A binder for this site must cover a patch of nonpolar side chains while accommodating the many positive charges around it. The target is the ribonuclease P protein component from Alcaligenaceae. One of its helices presents proline, phenylalanine, threonine and leucine, and the neighboring loops and strands are rich in arginine and lysine.

Target sequence: MSGAKFPKSARLLRPNEFTQALRGKRIGRGAFFMLNRYIHYSAPDSSARLGLVIAKRHAPKAASRNAIKRVIRESFRVRRHELAPGDYVVRLHCKIPACSLTELKKITRQELDSLFDSAK

Starting design, a minibinder of 78 residues: SPIDDYFDYLNDNLLDEFYDELEIVLDEVDELRAAGELSPAEVDAFQEREIQKLLVKYNKRFAKIDRAHAAALAAANQ

Modelled complex:
């Protein structure tokens, strides 16, 4: 794909940015993930940015958290220019299932593809 | 740069700590909403108070890292 890498400018990096997005609307809920969005109506040439709340209590193994984060970032990366400018937070809201990393990635991708596509 | 990479690593780790504490607050908020013993406004106020505590704590910690990052860059220019 002729796409740029997922730049740091497309990531939420500071606590205040996450809380702003959480004060926005819950725009989707799946079996494992929630999606909140805060739209920057006053900054029309900004782009969609992503924050991830993937807590250890829901995904104790670092390998699982890293796998989840990578999959979500890729799902977002391919869609970010089609999403409204704003701050998006994906939150893992319950414990992940007991399954292989391969299956975890599949579950994560399917749910986030659906959540992000519905947010367009 | 190696200096920027190191401080990006520190910021990522601190952000992960913030995520863990934030999720605890959000779970408590979810439980309060489900219990129905507090009004929606009272639950929203609880959420805001707890989030503000986290922001005070973590904004200080991020500022400390930012100062150390700036100092490391200044030293490298000597």
């Amino acid at each position: 794909m002729s796409g740029a890498k997922f730049p740091k400018s497309a990531r939420l990096l500071r606590p205040n940015e996450f809380t702003q997005a959480l004060r926005g609307k819950r725009i989707g809920r799946g079996a494992f993930f929630m999606l909140n969005r805060y739209i920057h109506y006053s900054a029309p040439d900004s782009s969609a940015r992503l924050g991830l709340v993937i807590a250890k209590r829901h995904a104790p193994k670092a390998a699982s958290r890293n796998a989840i984060k990578r999959v979500i970032r890729e799902s977002f990366r391919v869609r970010r220019h089609e999403l409204a400018p704003g701050d998006y937070v994906v939150r893992l809201h319950c414990k992940i299932p007991a399954c292989s990393l391969t299956e975890l990635k599949k579950i994560t991708r399917q749910e986030l593809d659906s959540l992000f596509d519905s947010a367009k | 740069s190696p200096i920027d990479d190191y401080f990006d690593y520190l910021n990522d780790n601190l952000l992960d700590e913030f995520y863990d504490e934030l999720e605890i607050v959000l779970d408590e908020v979810d439980e309060l909403r489900a219990a129905g013993e507090l009004s929606p406004a009272e639950v929203d106020a609880f959420q805001e108070r707890e989030i503000q505590k986290l922001l005070v704590k973590y904004n200080k910690r991020f500022a400390k890292i930012d100062r150390a990052h700036a100092a490391a860059l200044a030293a490298a220019n000597q």

The binder meets this surface with two helices, both carrying a mixture of acidic and hydrophobic residues. Each variant is made from the best design so far and compared with it. All structures and all effects on binding described here are computed predictions, not measurements.

The first variant, L55M, alters a leucine in binder helix 2 that rests against Pro15, Asn16 and Thr19 of the target. Compared with the starting design, the change produces looser predicted binding and is not kept. Methionine reaches the same residues, but binder Asn59 loses its hydrogen bond to target Asn16. The more flexible, unbranched side chain may hold this stretch of helix less precisely in place.

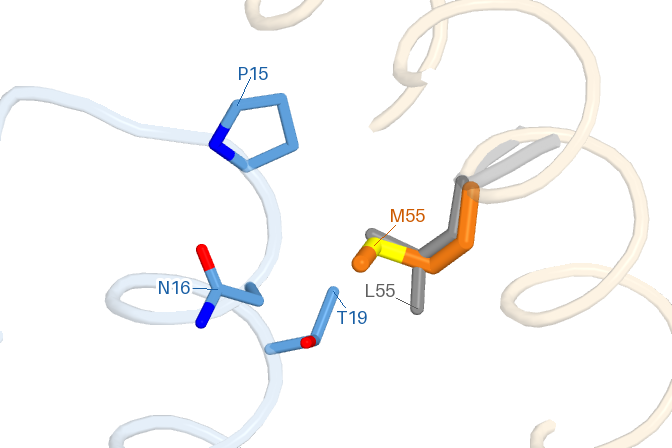
L55M beside target Pro15, Asn16 and Thr19, with the old side chain in gray, the new one in orange and target residues in blue. Only one of the repeated predictions is pictured each time, with dashes for its possible hydrogen bonds; the discussion ignores those that don't recur across predictions.

D27W puts tryptophan in helix 1, in place of an aspartate that forms salt bridges with target Arg57 and Arg91. In the prediction this variant looks neither better nor worse, so the starting design stands. The indole only grazes the two arginines. Since the salt bridges disappear at no evident cost, they probably contribute little net stability.

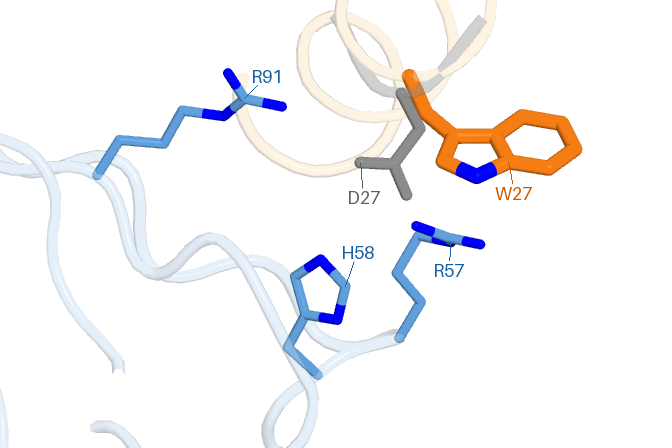
D27W with target Arg57, His58 and Arg91.

Binder Asp20, also in helix 1, lies against target Lys56 and hydrogen bonds to its backbone. With D20I, predicted affinity falls below that of the starting design. Isoleucine finds no lasting contact with the target. Binder Asp16 also loses its salt bridge to target Lys69, and binder Glu23 parts from target His58. The backbone hydrogen bond, which a hydrocarbon side chain cannot make, may align the target loop for these neighboring interactions.

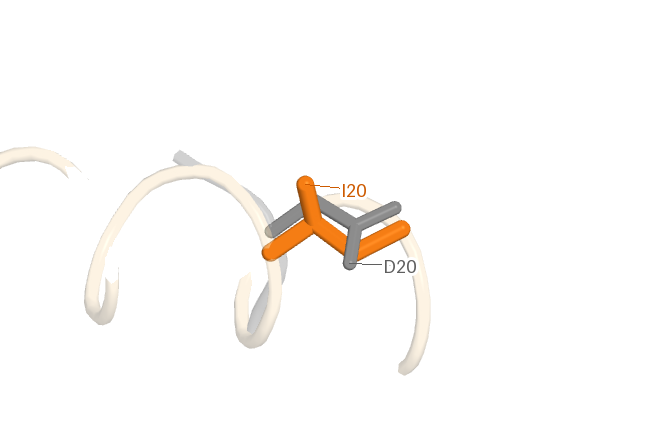
D20I, with the old binder laid onto the new pose and no target residue near enough to be drawn.

D20W replaces the same aspartate, the partner of target Lys56, with a large aromatic residue. This variant is modelled as a weaker binder than the starting design, and Asp20 stays. Tryptophan does lean on Lys56, but the backbone hydrogen bond is gone, and binder Glu23 loses its packing against target His58 and its salt bridge to Arg91. Taken together, the two substitutions suggest that surface contact cannot stand in for the aspartate's polar interaction.

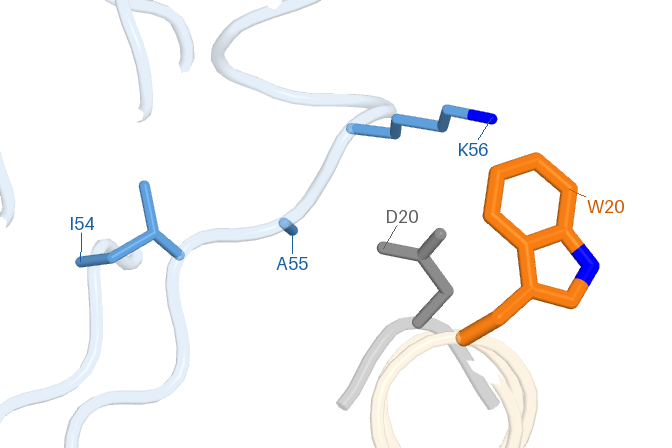
D20W with target Ile54, Ala55 and Lys56.

L26Y changes a helix 1 leucine that touches both Leu22 and Arg91 of the target. The complex is predicted to form less readily, and the change is dropped. Tyrosine retains only the contact with target Leu22, while binder Asp27 and Asp30 both lose their salt bridges to Arg91. The longer, rigid ring may fit poorly between the target's helix and strand.

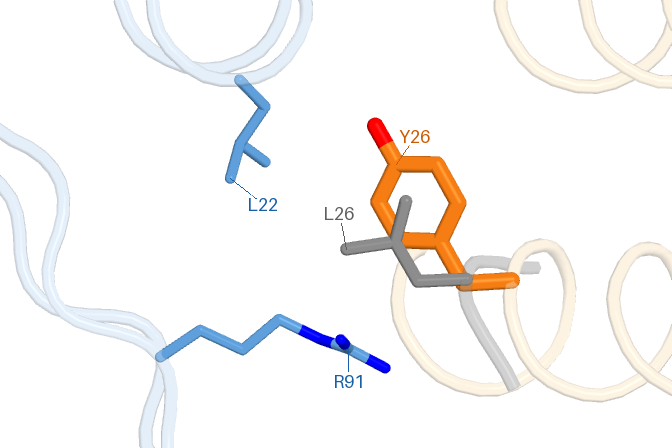
L26Y with target Leu22 and Arg91.

In F18I, isoleucine replaces the binder's Phe18, a helix 1 residue that sits against target Pro15. Relative to the starting design, the change gives looser computed binding and is set aside. No reliable bound arrangement emerges, so contacts cannot explain the result.

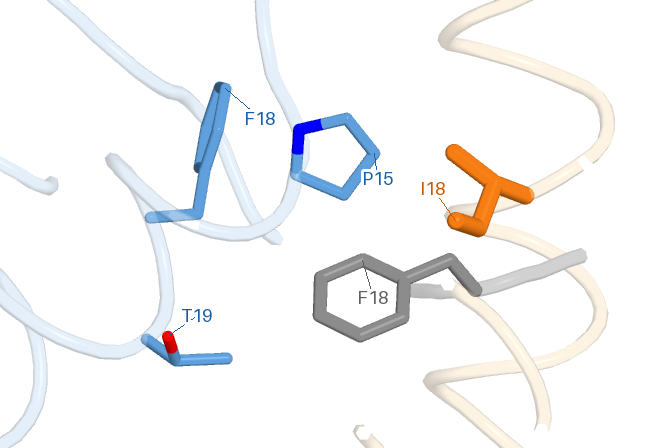
Binder change F18I with target Pro15, Phe18 and Thr19.

D66Y lies far along helix 2, where binder Asp66 pairs with Arg14 in a target loop. The modelled variant looks like a step backward and is not retained. Its placement on the target is too uncertain to describe. Tyrosine carries no charge, however, so loss of the salt bridge is a plausible cause.

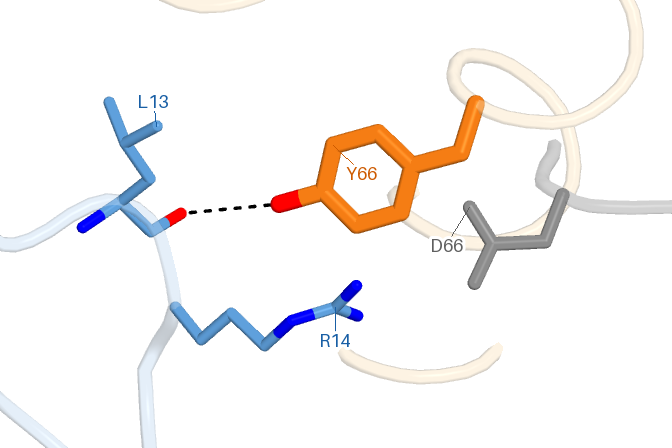
D66Y with target Leu13 and Arg14.

L15F enlarges a helix 1 leucine that nestles against target Leu13 and Phe18. The variant's expected affinity sinks below that of the starting design, which remains the best so far. The prediction does not settle on a dependable complex. One possibility is that a space suited to leucine cannot take a broad, flat ring.

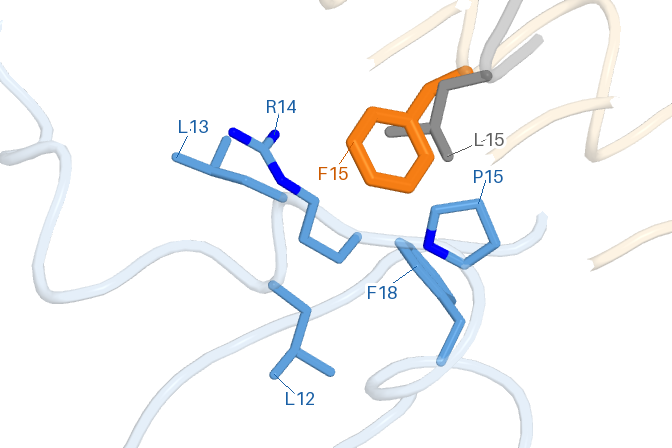
L15F with target Leu12, Leu13, Arg14, Pro15 and Phe18.

D27S returns to the helix 1 aspartate that bridges target Arg57 and Arg91, this time with a small, neutral side chain. The variant is predicted to be a stronger binder and becomes the best design so far. Serine hydrogen bonds to Arg57. It may keep a useful polar contact, which tryptophan does not, while costing less to desolvate than aspartate. It may also ease repulsion from binder Glu23 and Asp30, which lie a turn away on either side and already pair with Arg91.

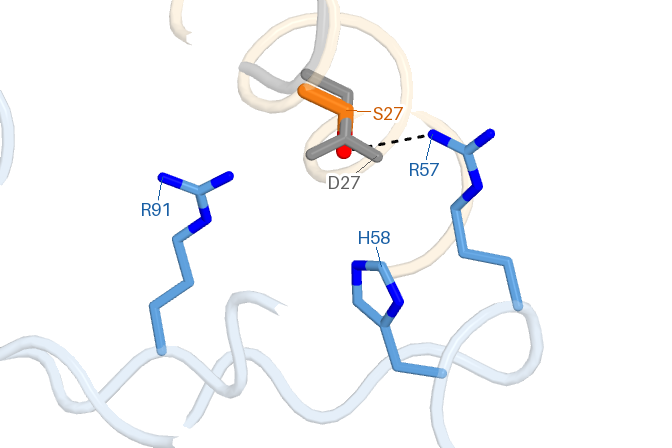
D27S with target Arg57, His58 and Arg91.

With Ser27 in place, L26Y again substitutes tyrosine for the leucine lying against target Leu22 and Arg91. The modelled complex forms far less readily than that of the best design so far, and leucine stays. Here tyrosine touches Arg91 and gives up target Leu22. Binder Ile51 moves from target Thr19 to Leu22, binder Leu15 leaves target Phe18, and binder Leu55 leaves target Asn16. In neither background does tyrosine engage both of leucine's partners, which points to a mismatch of shape.

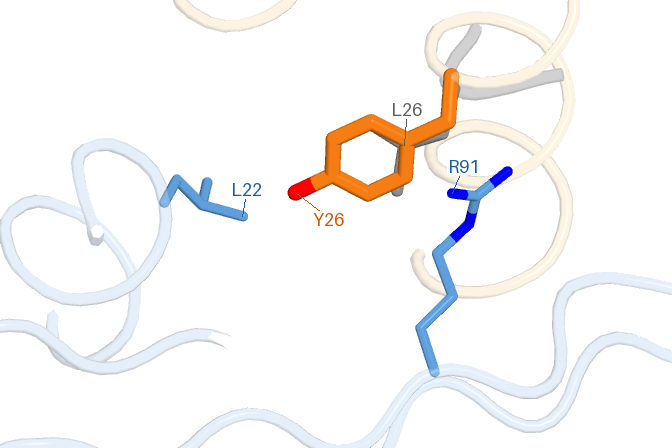
L26Y in the Ser27 background, with target Leu22 and Arg91.

E23Q converts a helix 1 carboxylate to an amide. In the best design so far, binder Glu23 lies along target Ala55, Arg57 and His58, hydrogen bonds to His58 and forms a salt bridge with Arg91. The change produces much looser predicted binding and is discarded. There is no trustworthy pose to inspect, but glutamine is nearly the same size as glutamate, so the negative charge is probably what matters.

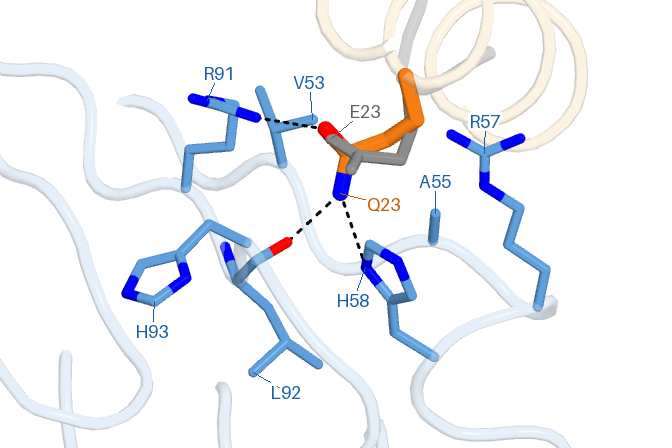
E23Q with nearby target residues, including Ala55, Arg57, His58 and Arg91.

E48D shortens the helix 2 glutamate that pairs with target Arg23. The computed result looks like a draw, and Glu48 is retained. Aspartate makes the same salt bridge, perhaps because the long arginine side chain can adjust to either acid.

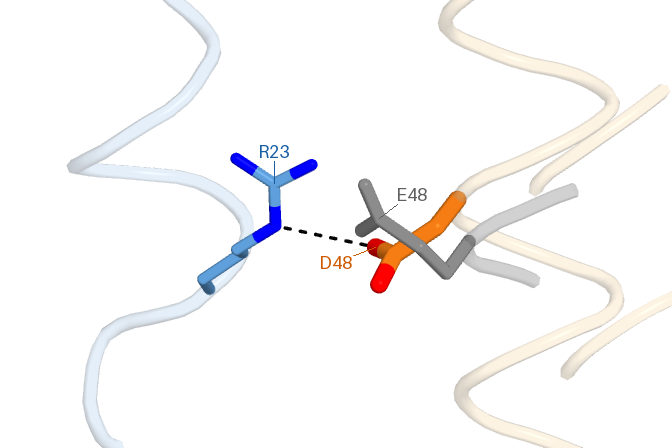
E48D with target Arg23.

D66E makes the opposite exchange, lengthening the helix 2 acid that pairs with target Arg14. Predicted affinity drops below that of the best design so far, so Asp66 stays. The salt bridge survives, but binder Phe62 no longer rests on Arg14, and binder Tyr19 loses a hydrogen bond to the backbone of target Leu52. Charge alone seems insufficient here: the shorter acid may hold the arginine where Phe62 can also reach it.

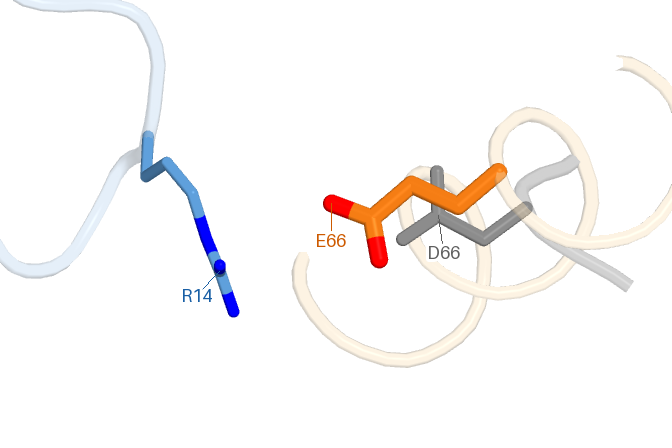
D66E with target Arg14.

F18I is now made in the Ser27 design, where the binder's Phe18 touches both Pro15 and Phe18 of the target. The variant is computed to be a weaker binder and is not carried forward. Isoleucine keeps the proline contact but does not reach the target's aromatic ring. Its shorter reach may contribute, as may its branching next to the backbone, which is less favorable in a helix.

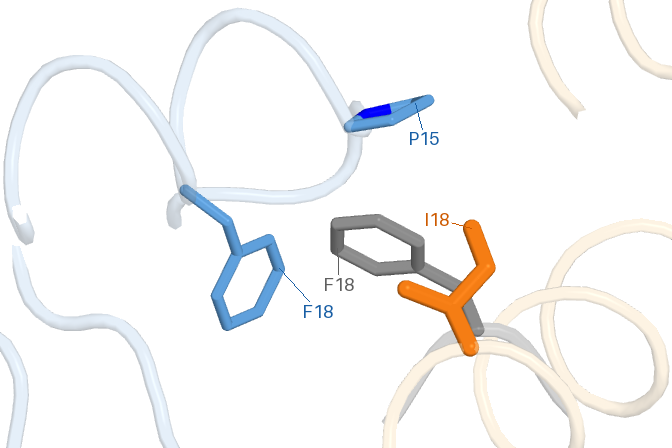
Binder change F18I in the Ser27 background, with target Pro15 and Phe18.

Y19G removes an entire side chain from helix 1. Binder Tyr19 contacts target Phe18, Leu52 and Val53 and hydrogen bonds to the Leu52 backbone. Upon this change, the complex is predicted to form far more readily, and Gly19 joins Ser27 in the best design so far. Glycine itself merely brushes target Val53 and Ala55, but binder Leu15 now meets target Arg14, and binder Glu23 lies against Arg91. The tyrosine, for all its contacts, may have propped the helix away from the surface. Closer seating could outweigh glycine's usual cost to helix stability, although the new contacts only partly explain so large an effect.

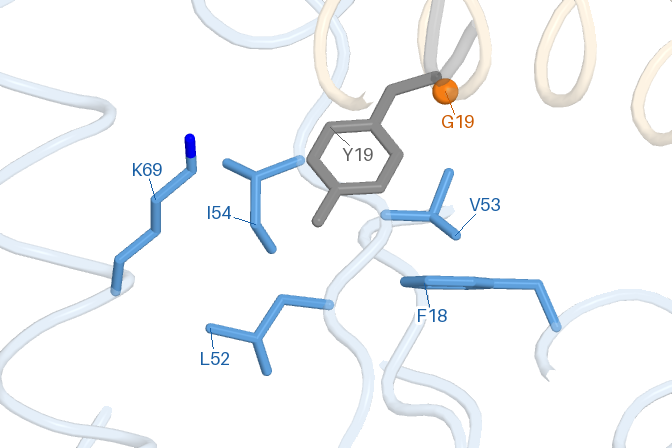
Y19G with target Phe18, Leu52, Val53, Ile54 and Lys69.

I51F places an aromatic ring in helix 2, where binder Ile51 touches only target Thr19. Compared with the best design so far, the change produces tighter predicted binding and is carried forward. Phenylalanine spans target Thr19, Leu22 and Arg23. This broader coverage of the target helix apparently outweighs the loss of binder Leu15's contact with Arg14 and of binder Asn59's hydrogen bond to Asn16.

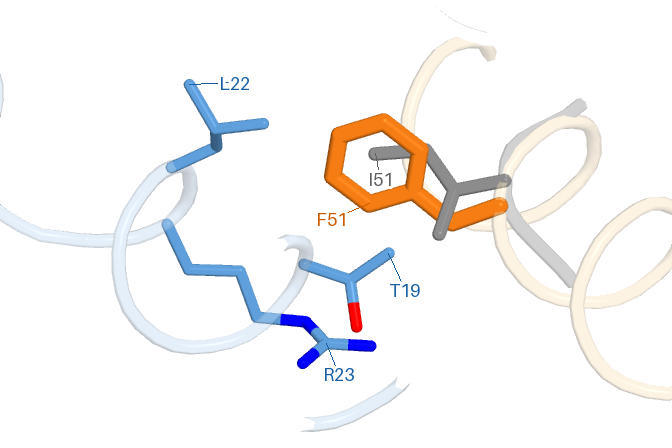
I51F with target Thr19, Leu22 and Arg23.

L22W changes the binder's Leu22, which extends from helix 1 to meet the target's own Leu22. In the prediction this looks like a large step backward, and leucine is kept. Tryptophan contacts target Thr19 and Leu22, but the binder shifts on the surface. Binder Leu26 and Phe51 both lose target Leu22, and binder Asp30 loses its salt bridge to Arg91. The indole probably acts as a wedge in a hydrophobic cluster that is already full.

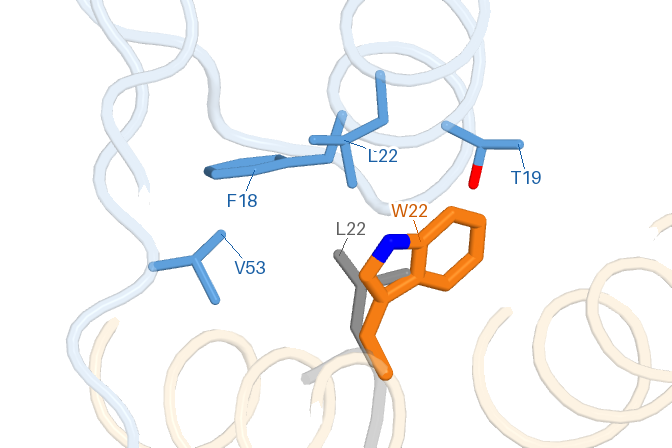
Binder change L22W with target Phe18, Thr19, Leu22 and Val53.

F62L substitutes leucine for the helix 2 phenylalanine that covers target Arg14 and Pro15. Expected affinity stays about level with the best design so far, which is left unchanged. Leucine holds only the Arg14 contact, but binder Leu15 picks up Pro15. Binder Asn11 and Asn59 also gain hydrogen bonds, to the backbone of target Leu13 and to Asn16 respectively. These adjustments may make up for the missing ring.

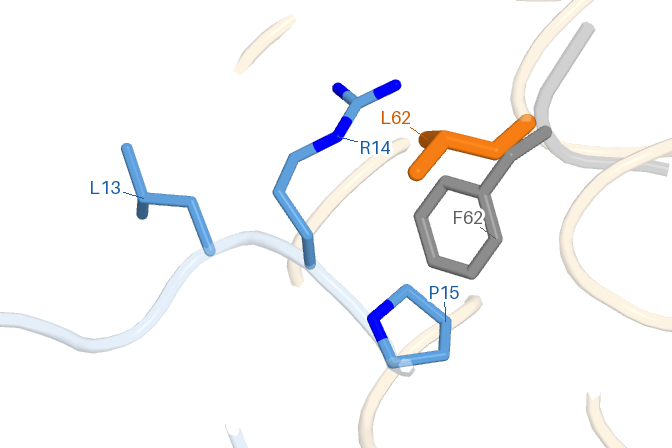
F62L with target Leu13, Arg14 and Pro15.

F18L puts leucine in place of the binder's Phe18, the helix 1 neighbor of target Pro15 and Phe18. The variant is modelled as an about equally effective binder and is not adopted. Leucine touches only Pro15, while binder Tyr58 gains contact with that proline and binder Phe62 leaves target Arg14. Both leucine and isoleucine give up the aromatic contact, so that loss alone is unlikely to explain isoleucine's poorer showing. Side-chain shape or helix preference may distinguish them, though their backgrounds also differ.

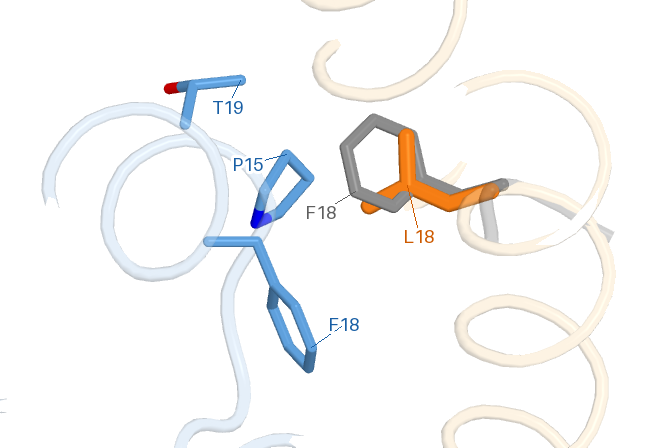
Binder change F18L with target Pro15, Phe18 and Thr19.

The best design overall combines D27S, Y19G and I51F. It is predicted to bind far better than the starting design, and its interface is modelled with confidence.

Final sequence: SPIDDYFDYLNDNLLDEFGDELEIVLSEVDELRAAGELSPAEVDAFQEREFQKLLVKYNKRFAKIDRAHAAALAAANQ

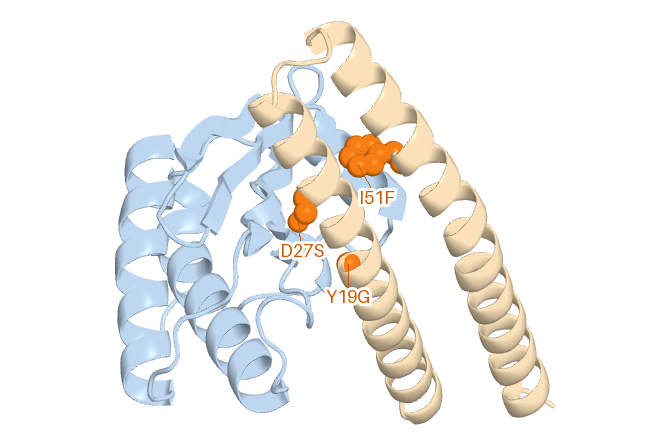
The whole final complex, with the target in pale blue, the binder in pale orange and the side chains that differ from the start as orange spheres.

For this target, the predictions favor a closely fitted hydrophobic center. Binder Leu15, Leu22, Leu26 and Leu55 cover the target surface from Leu13 to Leu22, and the replacements tried for them, aromatic at the first three and methionine at the last, all fare worse. Binder position 18 accepts phenylalanine or leucine but disfavors isoleucine, and position 62 also takes either of the first two. Added bulk pays at position 51, where phenylalanine reaches across the target helix, whereas position 19 does much better with glycine than with tyrosine.

Around that center, the predictions favor acids at particular places. Binder Glu23 serves target His58 and Arg91, Asp20 holds the backbone of target Lys56, and Asp66 pairs with target Arg14, where even glutamate is a poorer match. Binder position 48 accepts either acid opposite Arg23. Binder Asp8, Asp16 and Asp30 also form salt bridges, though their importance is untested. Not every arginine calls for another carboxylate, since position 27 prefers serine to aspartate. The main things to avoid are neutralizing binder Glu23, replacing Asp20 or Asp66, and forcing large rings into positions 15, 22 and 26.